# Reading an antibody interface on a helix-turn-helix protein

The surface this antibody covers is mostly helical, with arginines, an exposed tyrosine and a small hydrophobic patch. It belongs to the target, a helix-turn-helix protein from Lachnospiraceae.

Target sequence: MDYPVIDIEGTGIHIRDLIRESGHTVTEVSEYLGTSTSLVYRYIRGEVLPSIDRIVALSVYLEVSIDDIIAVE

Starting antibody Fv: VH: EVQLVQSGAEVKKPGSSVKVSCKASGYTFTNRYISWVRQAPGQGLEWMGVINPKNGNTNYAQKFQGRVTITADESTSTAYMELSSLRSEDTAVYYCARASSIDPYALLYWGQGTLVTVSS VL: NFMLTQPHSVSESPGKTVTISCTRSSGSIGDALVQWYQQRPGSAPTTVIYEDKYRLSGVPDRFSGSIDSSSNSASLTISGLKTEDEADYYCQSADDDLGIGVFGGGTKLTVL

Backbone model:
Amino acid sequence: MDYPVIDIEGTGIHIRDLIRESGHTVTEVSEYLGTSTSLVYRYIRGEVLPSIDRIVALSVYLEVSIDDIIAVE
Amino acid sequence: EVQLVQSGAEVKKPGSSVKVSCKASGYTFTNRYISWVRQAPGQGLEWMGVINPKNGNTNYAQKFQGRVTITADESTSTAYMELSSLRSEDTAVYYCARASSIDPYALLYWGQGTLVTVSS
Amino acid sequence: NFMLTQPHSVSESPGKTVTISCTRSSGSIGDALVQWYQQRPGSAPTTVIYEDKYRLSGVPDRFSGSIDSSSNSASLTISGLKTEDEADYYCQSADDDLGIGVFGGGTKLTVL
């Protein structure tokens, strides 16, 4: 059985686009998540996948589904 | 079309102040940060400060802290930069620039520039 | 407290490709997004690349931006050089701790 593989770069692109569509800034997102702006930029670049807790928080803050955030290969 | 139209050139004496305006159009004024950047003759770009027009919050480069004041007037969609205690080395072209939607430091649209000359 | 270092000048012939580097002195290039500005003599800067790799509307696709974490740098690549590309080019990032933008020193591109 093959496991699904998360596309970390695709997820980062989704996050960038969803932030832009929401009208929020990276600074506002980082404040909501309680993280640094550097970490949010790393999510956007696809260098780090957000934790499950942060993906849930993003879905609530940006008013989207978790499926809109995560990209799968 | 996004436009940033700045006030005209000024000649000032040392010790005085200058206030440059930047009228924005083509977008909702409070939805984007505005930064001020200057360029002395023959020199590179130098960041001065930034404002969030939604709440008036600012951040200034340390070099200008105490001499620069950046403000925004939502009713006229206009940002202002005031620089006090002018010296000859403040002679420069002053630019306003509007940020991207997600990053206050990603400057997308620039004003035409305002030459400020400080001479005795 | 970091600097962005660019070559003072670069030159190349029409039709060729040039790459302008932008190296961050301390901390990580990945701590903020990188922009590239073009400034022709006597004119205001215009944005060519923002948020690392995105072209502003109207910028030809022969302009591209990239990040290299291993060398702690960003690059602007211009392929198919035209004489109209002759300008000064500035990279710019942000100092997250100070909450300000940081410009590179600029690169004069000459198209021979």

Every structure and outcome here is a computational prediction, and none comes from an assay. Residues marked heavy or light are the antibody's, numbered sequentially along each chain rather than by an antibody scheme. Each mutant is made from, and compared with, the best design so far, called the working design.

## Heavy Y33T and light G30R

Q: Heavy Tyr33 grazes target Thr25, and light Gly30 brushes target Ser38, Tyr41, Arg42 and Arg45. True or false: with heavy Y33T and light G30R, predicted binding falls below that of the starting design.

A: True, it is predicted to bind less well, and the start stays. No reliable pose emerges, though a new arginine plausibly sits badly beside the target's own.

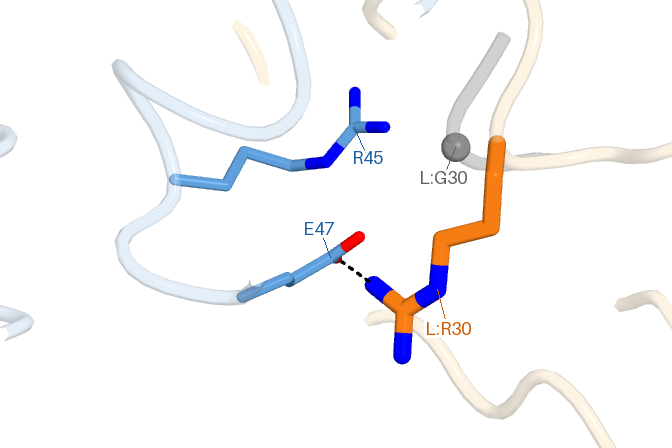
Light G30R near target Arg45 and Glu47, with the old side chain gray, the new one orange and target residues blue. Throughout, dashed lines are the polar contacts of just the one model drawn; a bond that most other predictions lack is treated as absent in the text.

## Light D31H and E51D

Q: Light Asp31 hydrogen-bonds to target Ser38, and light Glu51 forms a salt bridge with target Arg16. Would swapping the working design for the light D31H, E51D mutant improve predicted binding?

A: No, a setback, so neither is kept. The pose is uncertain, but the shorter aspartate may struggle to reach Arg16, and histidine may suit Ser38 poorly.

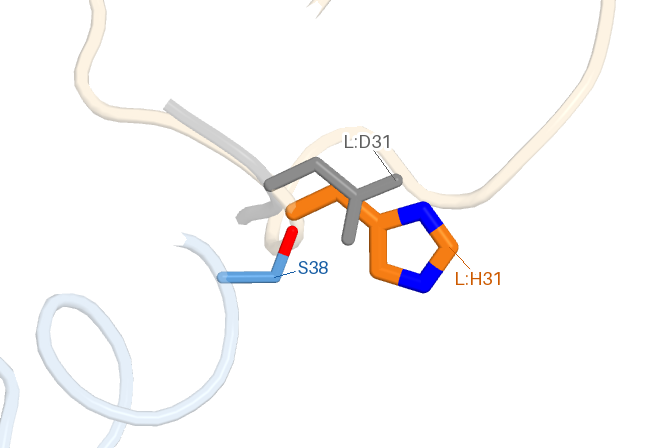
Light D31H beside target Ser38.

## Heavy I102D and D103A, light G30D and A32D

Q: Heavy Ile102 rests against target Ile19, Arg20 and Val26. Heavy Asp103 and light Ala32 contact target Tyr41, which light Gly30 skims. Do heavy I102D and D103A with light G30D and A32D reduce predicted binding?

A: Yes, they reduce it, and all are dropped. Without a dependable pose the cause is open, although putting a charge against a hydrophobic patch is usually costly.

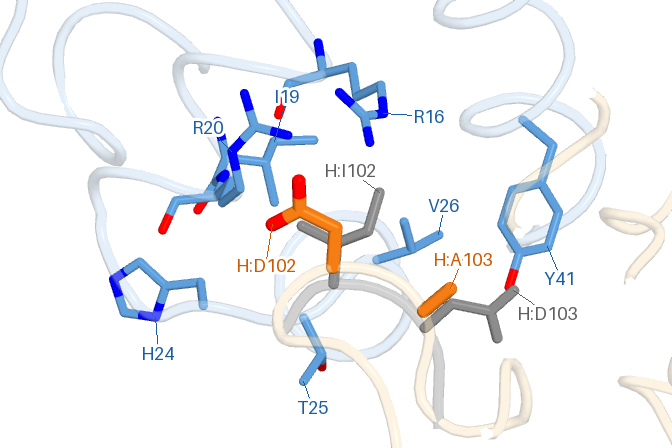
Heavy I102D and D103A, overlaid on the earlier pose, with target Arg16, Ile19, Arg20, Val26 and Tyr41.

## Light S28D and L33S

Q: In CDR-L1, light Ser28 has no lasting target contact, while light Leu33 leans on target Tyr41. True or false: with light S28D and L33S, the antibody is no longer expected to bind as well.

A: False; it is predicted to bind better, and both changes carry forward. Light Asp28 forms a salt bridge with target Arg42, light Ser33 still meets Tyr41, and light Gly30 gains a backbone hydrogen bond to target Arg45. The added charge, a closer fit around the smaller serine, or both may help.

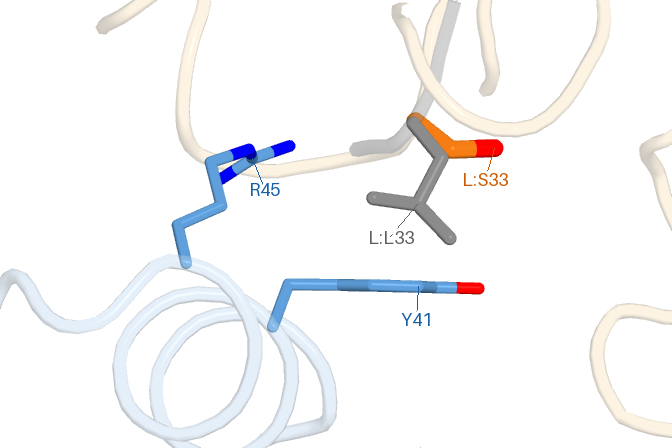
Light L33S with target Tyr41 and Arg45.

## Heavy S100D and light G101A

Q: Neither heavy Ser100 in CDR-H3 nor light Gly101 in CDR-L3 steadily touches the target. Would adopting heavy S100D and light G101A improve modelled binding?

A: Yes, an improvement, and this becomes the working design. Heavy Asp100 and light Glu51 form salt bridges with target Arg20, and heavy Ser101 hydrogen-bonds to it. Light Ala101 stays out of contact, so engaging that arginine is the likelier explanation, though the changes are not tested apart.

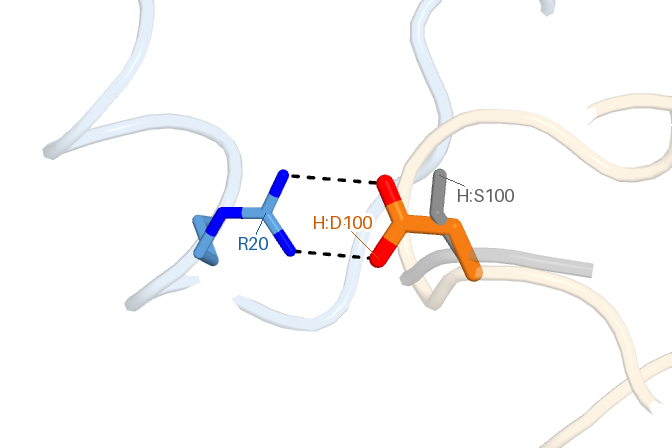
Heavy S100D beside target Arg20.

## Heavy R32N and N57K

Q: Heavy Arg32 in CDR-H1 and heavy Asn57 in CDR-H2 have no regular partner on the target. Do heavy R32N and N57K reduce predicted binding?

A: No, it roughly holds, and the working design stays. The replacements find no partner either, which probably explains the indifference.

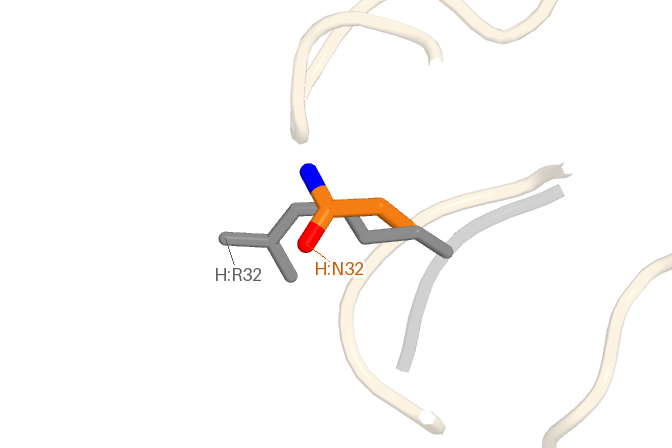
Heavy R32N, with no target residue near enough to draw.

## Heavy I34Y, A99T and L108S, light I100V

Q: Heavy Ile34, Ala99 and Leu108 and light Ile100 are CDR residues without stable target contacts. True or false: with heavy I34Y, A99T and L108S plus light I100V, computed binding weakens.

A: False; computed binding improves, and all are kept. None engages the target directly, yet heavy Tyr33, Ile102 and Asp103 now settle against target Thr25, Arg16 and Tyr41, respectively. Heavy Ser101 and light Glu51 let go of target Arg20. The changes may act together by adjusting how the loops sit.

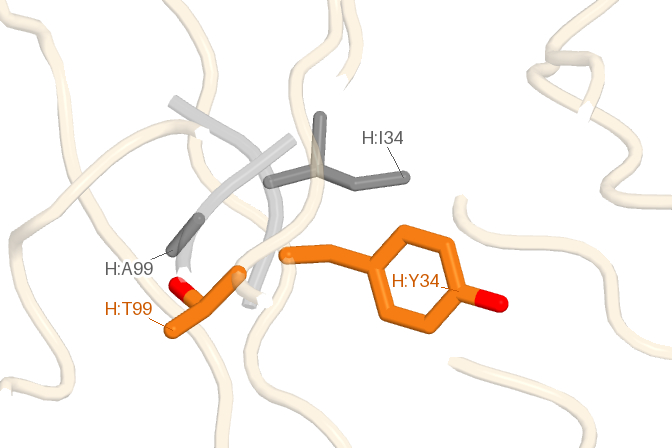
Heavy I34Y and A99T, with no target residue close enough to show.

## Heavy I102E and light D28N

Q: Heavy Ile102 nestles among target Arg16, Ile19, Arg20 and Val26, bonding backbone to backbone with Val26. Light Asp28 by now only grazes target Arg42. Would switching to heavy I102E and light D28N improve predicted binding?

A: No, a large setback, and the mutant is discarded. The antibody takes a different pose, and neither new residue holds a contact. Glutamate probably cannot afford to shed its water in the hydrophobic patch, even with arginines nearby.

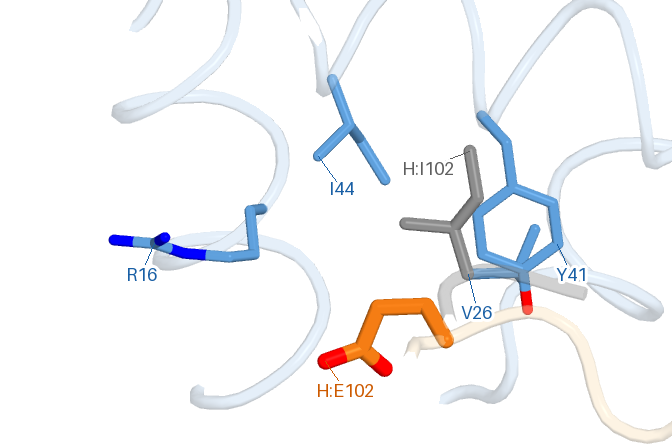
Heavy I102E, with the old antibody overlaid on the new pose, and target Arg16, Val26, Tyr41 and Ile44.

## Heavy R32L and light D96N

Q: Heavy Arg32 now brushes target Gly23, and light Asp96 in CDR-L3 hydrogen-bonds to target Thr37. Do heavy R32L and light D96N reduce modelled binding?

A: No, it stays about level, and neither is adopted. Heavy Leu32 has no steady partner, while light Asn96 keeps both the bond and the packing with Thr37. That contact apparently needs no charge.

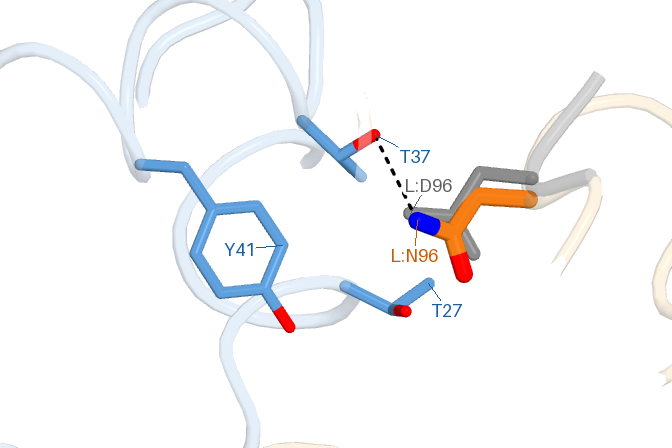
Light D96N with target Thr27, Thr37 and Tyr41.

## Light G30N and D96E

Q: Light Gly30 makes a backbone hydrogen bond to target Arg45, and light Asp96 bonds to target Thr37. True or false: with light G30N and D96E, the antibody is predicted to bind less well.

A: True, so the working design stands. Light Asn30 keeps its bond and presses on Arg45, while light Glu96 moves its hydrogen bond to target Thr27. Light Ala32 and Asp52 lose their bonds to Arg45, and heavy Asp103 stops packing against target Tyr41. The larger side chains may be disturbing their neighbours.

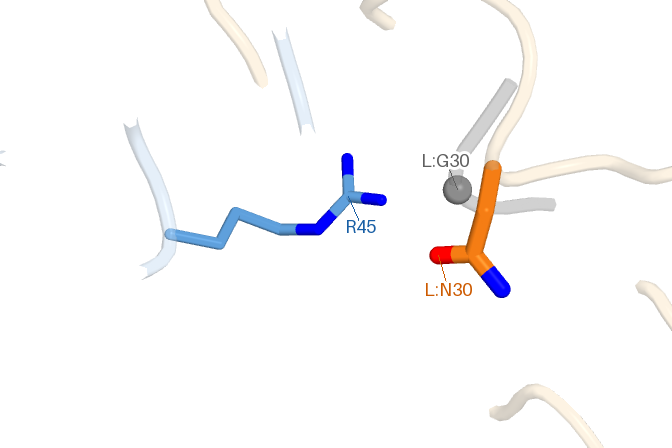
Light G30N beside target Arg45.

## Heavy Y33H and P53T

Q: Heavy Tyr33 lies against target Thr25, while heavy Pro53 in CDR-H2 makes no consistent contact. Would trading the working design for the heavy Y33H, P53T mutant improve predicted binding?

A: Yes, an improvement, and both carry forward. Heavy His33 only skims Thr25 and heavy Thr53 gains no partner, so the contacts do not explain the gain. Replacing proline might let the loop relax.

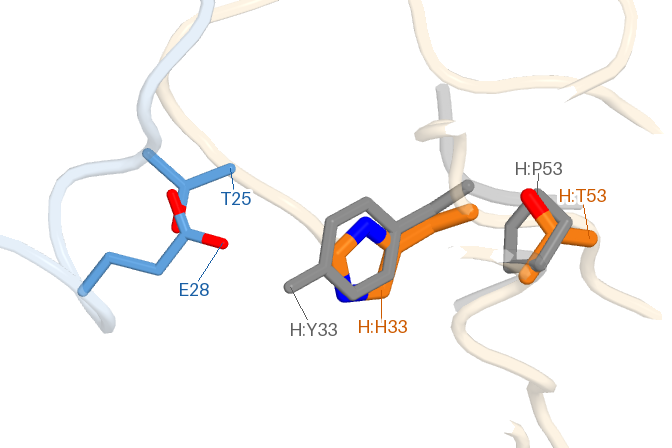
Heavy Y33H and P53T with target Thr25 and Glu28.

## Light G30D, A32M, S33L and D52W

Q: Light Gly30 and Ala32 make backbone hydrogen bonds to target Arg45, light Asp52 pairs with its charge, and light Ser33 touches target Tyr41. Do light G30D, A32M, S33L and D52W reduce computed binding?

A: Yes, sharply, and none is kept. Light Asp30 retains its bond but approaches the like charge of target Glu47. Light Met32 and Leu33 lie against Tyr41, and light Trp52 replaces the salt bridge with packing alone. Repulsion, crowding and lost bonds to Arg45 could all contribute.

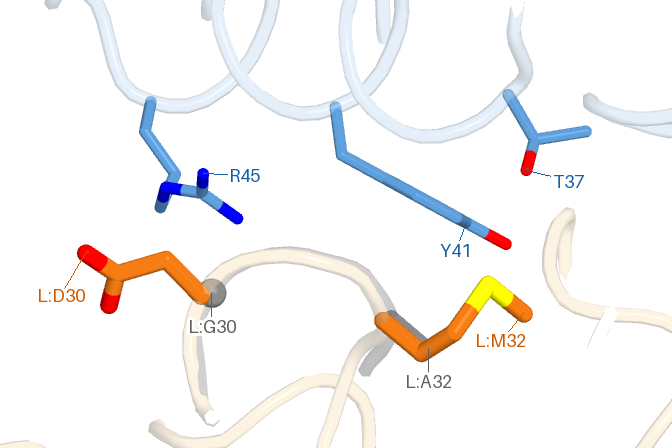
Light G30D and A32M with target Thr37, Tyr41 and Arg45.

## Heavy I102M and light Y54R

Q: Heavy Ile102 occupies the hydrophobic patch, and light Tyr54 in CDR-L2 rests on target Arg16. True or false: with heavy I102M and light Y54R, predicted binding no longer matches the working design's.

A: True, it is predicted to be far weaker, and both are dropped. Heavy Met102 keeps the old contacts and adds target Ile44. Light Arg54 puts a positive charge against Arg16, making repulsion the likelier cause.

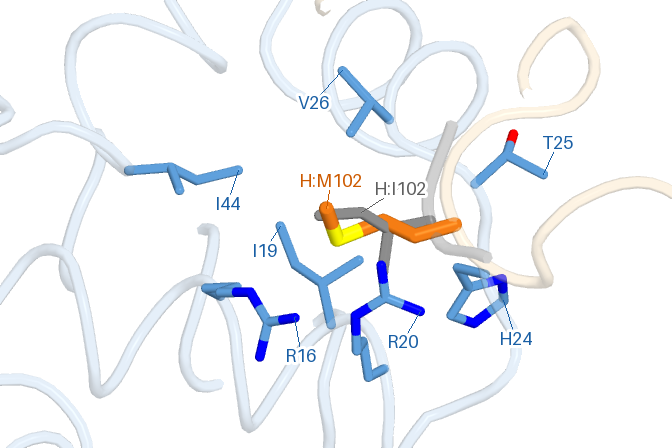
Heavy I102M among target Arg16, Ile19, Arg20, Val26 and Ile44.

## Heavy N31D and light Y54S

Q: Heavy Asn31 just reaches target Gly23, and light Tyr54 lies against target Arg16. Would moving to heavy N31D and light Y54S improve modelled binding?

A: No, a large setback, so the working design remains. Heavy Asp31 has no steady contact. Light Ser54 hydrogen-bonds to Arg16 and light Glu51 regains target Arg20, but heavy Asp100 loses its backbone bond to Arg20 and light Ile67 leaves target Arg45. A hydrogen bond seems a poor substitute for an aromatic ring against arginine.

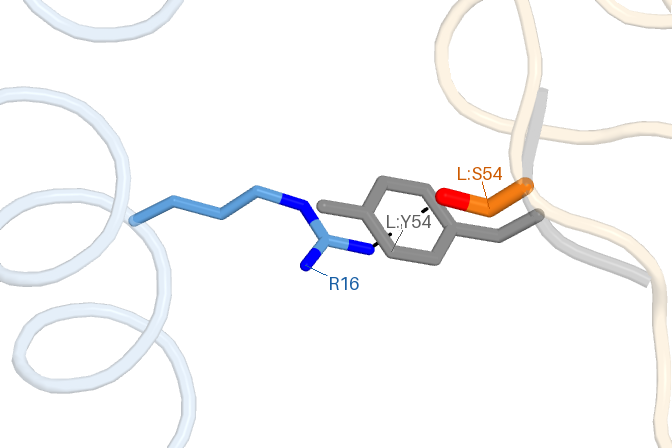
Light Y54S beside target Arg16.

## Heavy H33Y and T53I

Q: Heavy His33 lightly touches target Thr25, and heavy Thr53 has no stable partner. Do heavy H33Y and T53I reduce predicted binding?

A: No, it holds about steady, and the working design is unchanged. Heavy Tyr33 rests on Thr25 again, while heavy Ile53 stays out of contact. Since tyrosine returns without evident cost, the earlier gain may owe more to removing proline.

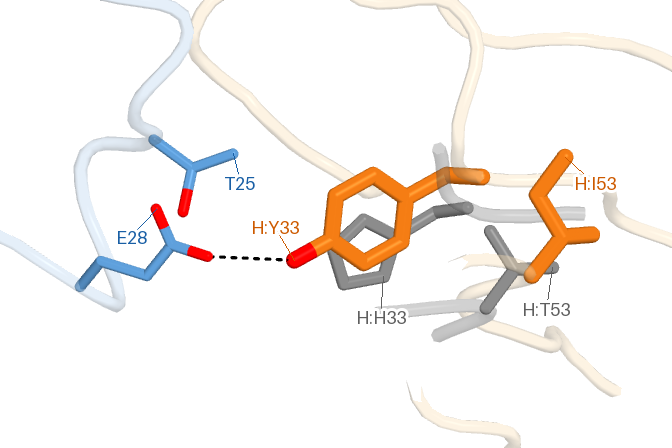
Heavy H33Y and T53I with target Thr25 and Glu28.

## Heavy I102L and light Y50F

Q: Heavy Ile102 sits against target Ile19 and Val26, and light Tyr50, in the framework, grazes target Arg16 and Arg20. True or false: with heavy I102L and light Y50F, expected binding declines.

A: False; it is expected to bind about as well, and the working design stays. Heavy Leu102 preserves the contacts and reaches target Ile44, light Phe50 remains marginal, and heavy Asp100 loses its backbone bond to Arg20. The patch appears to accept either branched hydrophobic residue.

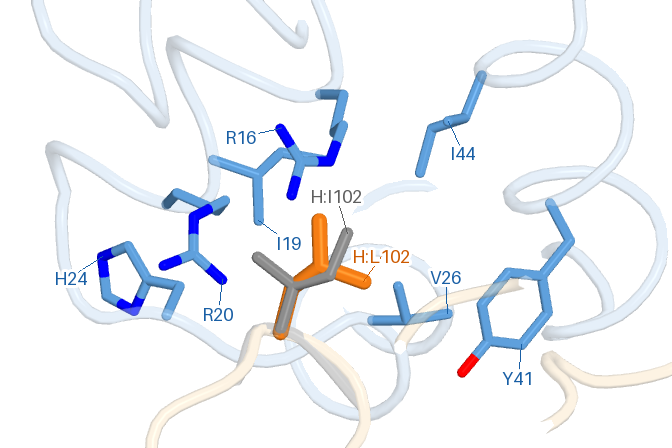
Heavy I102L among target Arg16, Ile19, Arg20, Val26 and Ile44.

## Light S33R and Y50F

Q: Light Ser33 meets target Tyr41, and light Tyr50 skims target Arg16 and Arg20. Would taking light S33R and Y50F improve predicted binding?

A: No, a large setback, and neither is retained. Light Arg33 hydrogen-bonds to Tyr41, and light Phe50 brushes only Arg16. Light Asp52 loses target Arg45, light Asp31 stops packing against target Ser38, and heavy Asp100 loses its backbone bond to Arg20. Y50F is tolerated in the previous mutant, so suspicion falls on a bulky positive residue near Arg45.

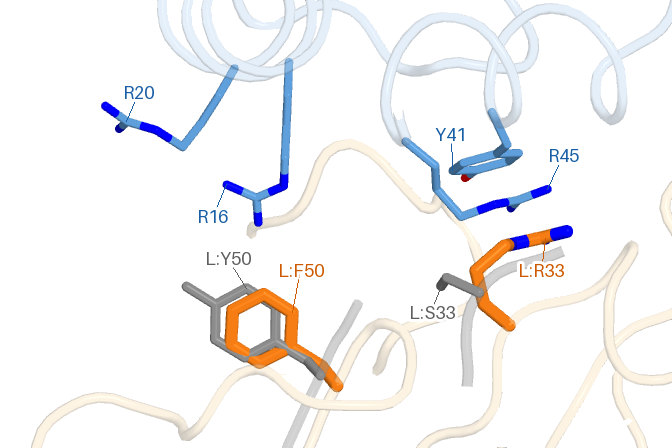
Light S33R and Y50F with target Arg16, Arg20, Tyr41 and Arg45.

## Heavy T53P and light S33L

Q: Heavy Thr53 makes no lasting contact, and light Ser33 sits against target Tyr41. Do heavy T53P and light S33L, which restore the starting residues, reduce computed binding?

A: Yes, greatly, and both are rejected. Heavy Pro53 finds no partner, light Leu33 still contacts Tyr41, and light Ile67 loses target Arg45. So modest a shift hardly explains the drop. Leucine may crowd the interface, proline may constrain its loop, or both.

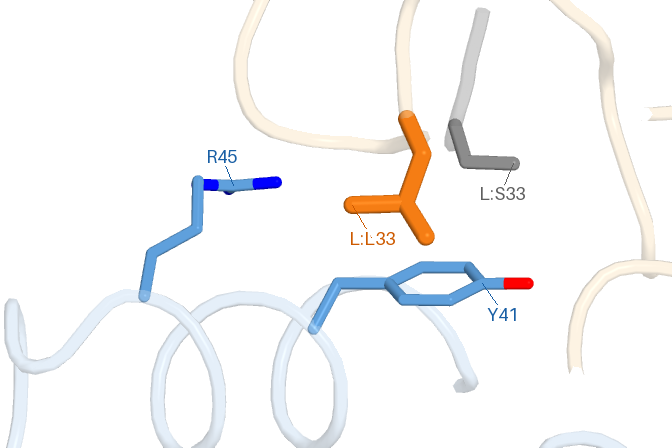
Light S33L with target Tyr41 and Arg45.

## The resulting design

The best design overall is the one reached with heavy Y33H and P53T. It also carries heavy I34Y, A99T, S100D and L108S, and light S28D, L33S, I100V and G101A. It is predicted to bind far better than the start, with a confidently modelled interface.

Final sequence: VH: EVQLVQSGAEVKKPGSSVKVSCKASGYTFTNRHYSWVRQAPGQGLEWMGVINTKNGNTNYAQKFQGRVTITADESTSTAYMELSSLRSEDTAVYYCARTDSIDPYALSYWGQGTLVTVSS VL: NFMLTQPHSVSESPGKTVTISCTRSSGDIGDASVQWYQQRPGSAPTTVIYEDKYRLSGVPDRFSGSIDSSSNSASLTISGLKTEDEADYYCQSADDDLGVAVFGGGTKLTVL

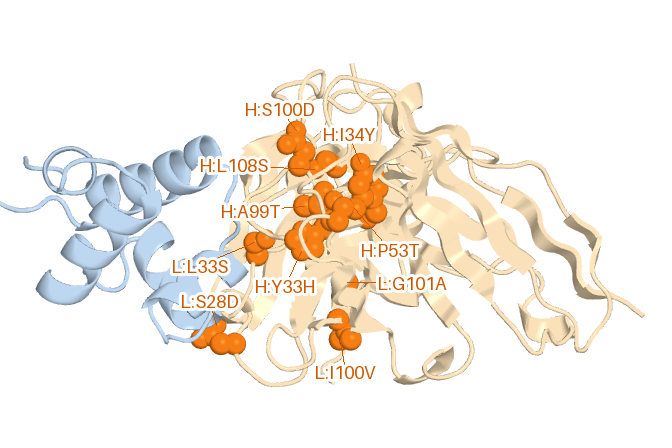
The whole final complex, target pale blue and antibody pale orange, with side chains that differ from the start as orange spheres.

## What this target wants from a binder

The predictions favor a branched hydrophobic residue, isoleucine or leucine, at heavy 102, set among target Arg16, Ile19, Arg20 and Val26 and backbone-bonded to Val26. Nearby, heavy Pro104 rests on target Thr25 and heavy Lys54 pairs with target Glu28, though neither position is varied.

They also favor acidic and aromatic partners for the target's arginines. Arg16 takes light Glu51 and Tyr54, while Arg20 takes heavy Asp100, ultimately through a backbone bond. Arg45 takes light Asp52 and Ile67, along with backbone bonds from CDR-L1, where small residues fare best: light Gly30, Ala32 and, against target Tyr41, Ser33. Short polar side chains at light 31 and 96 suit target Ser38 and Thr37.

Because the changes come in groups, the warnings are inferences. The predictions argue against an acid at heavy 102, proline at heavy 53, bulk at light 30, 32 or 33, loss of the ring at light 54, and positive charge facing the target's arginines.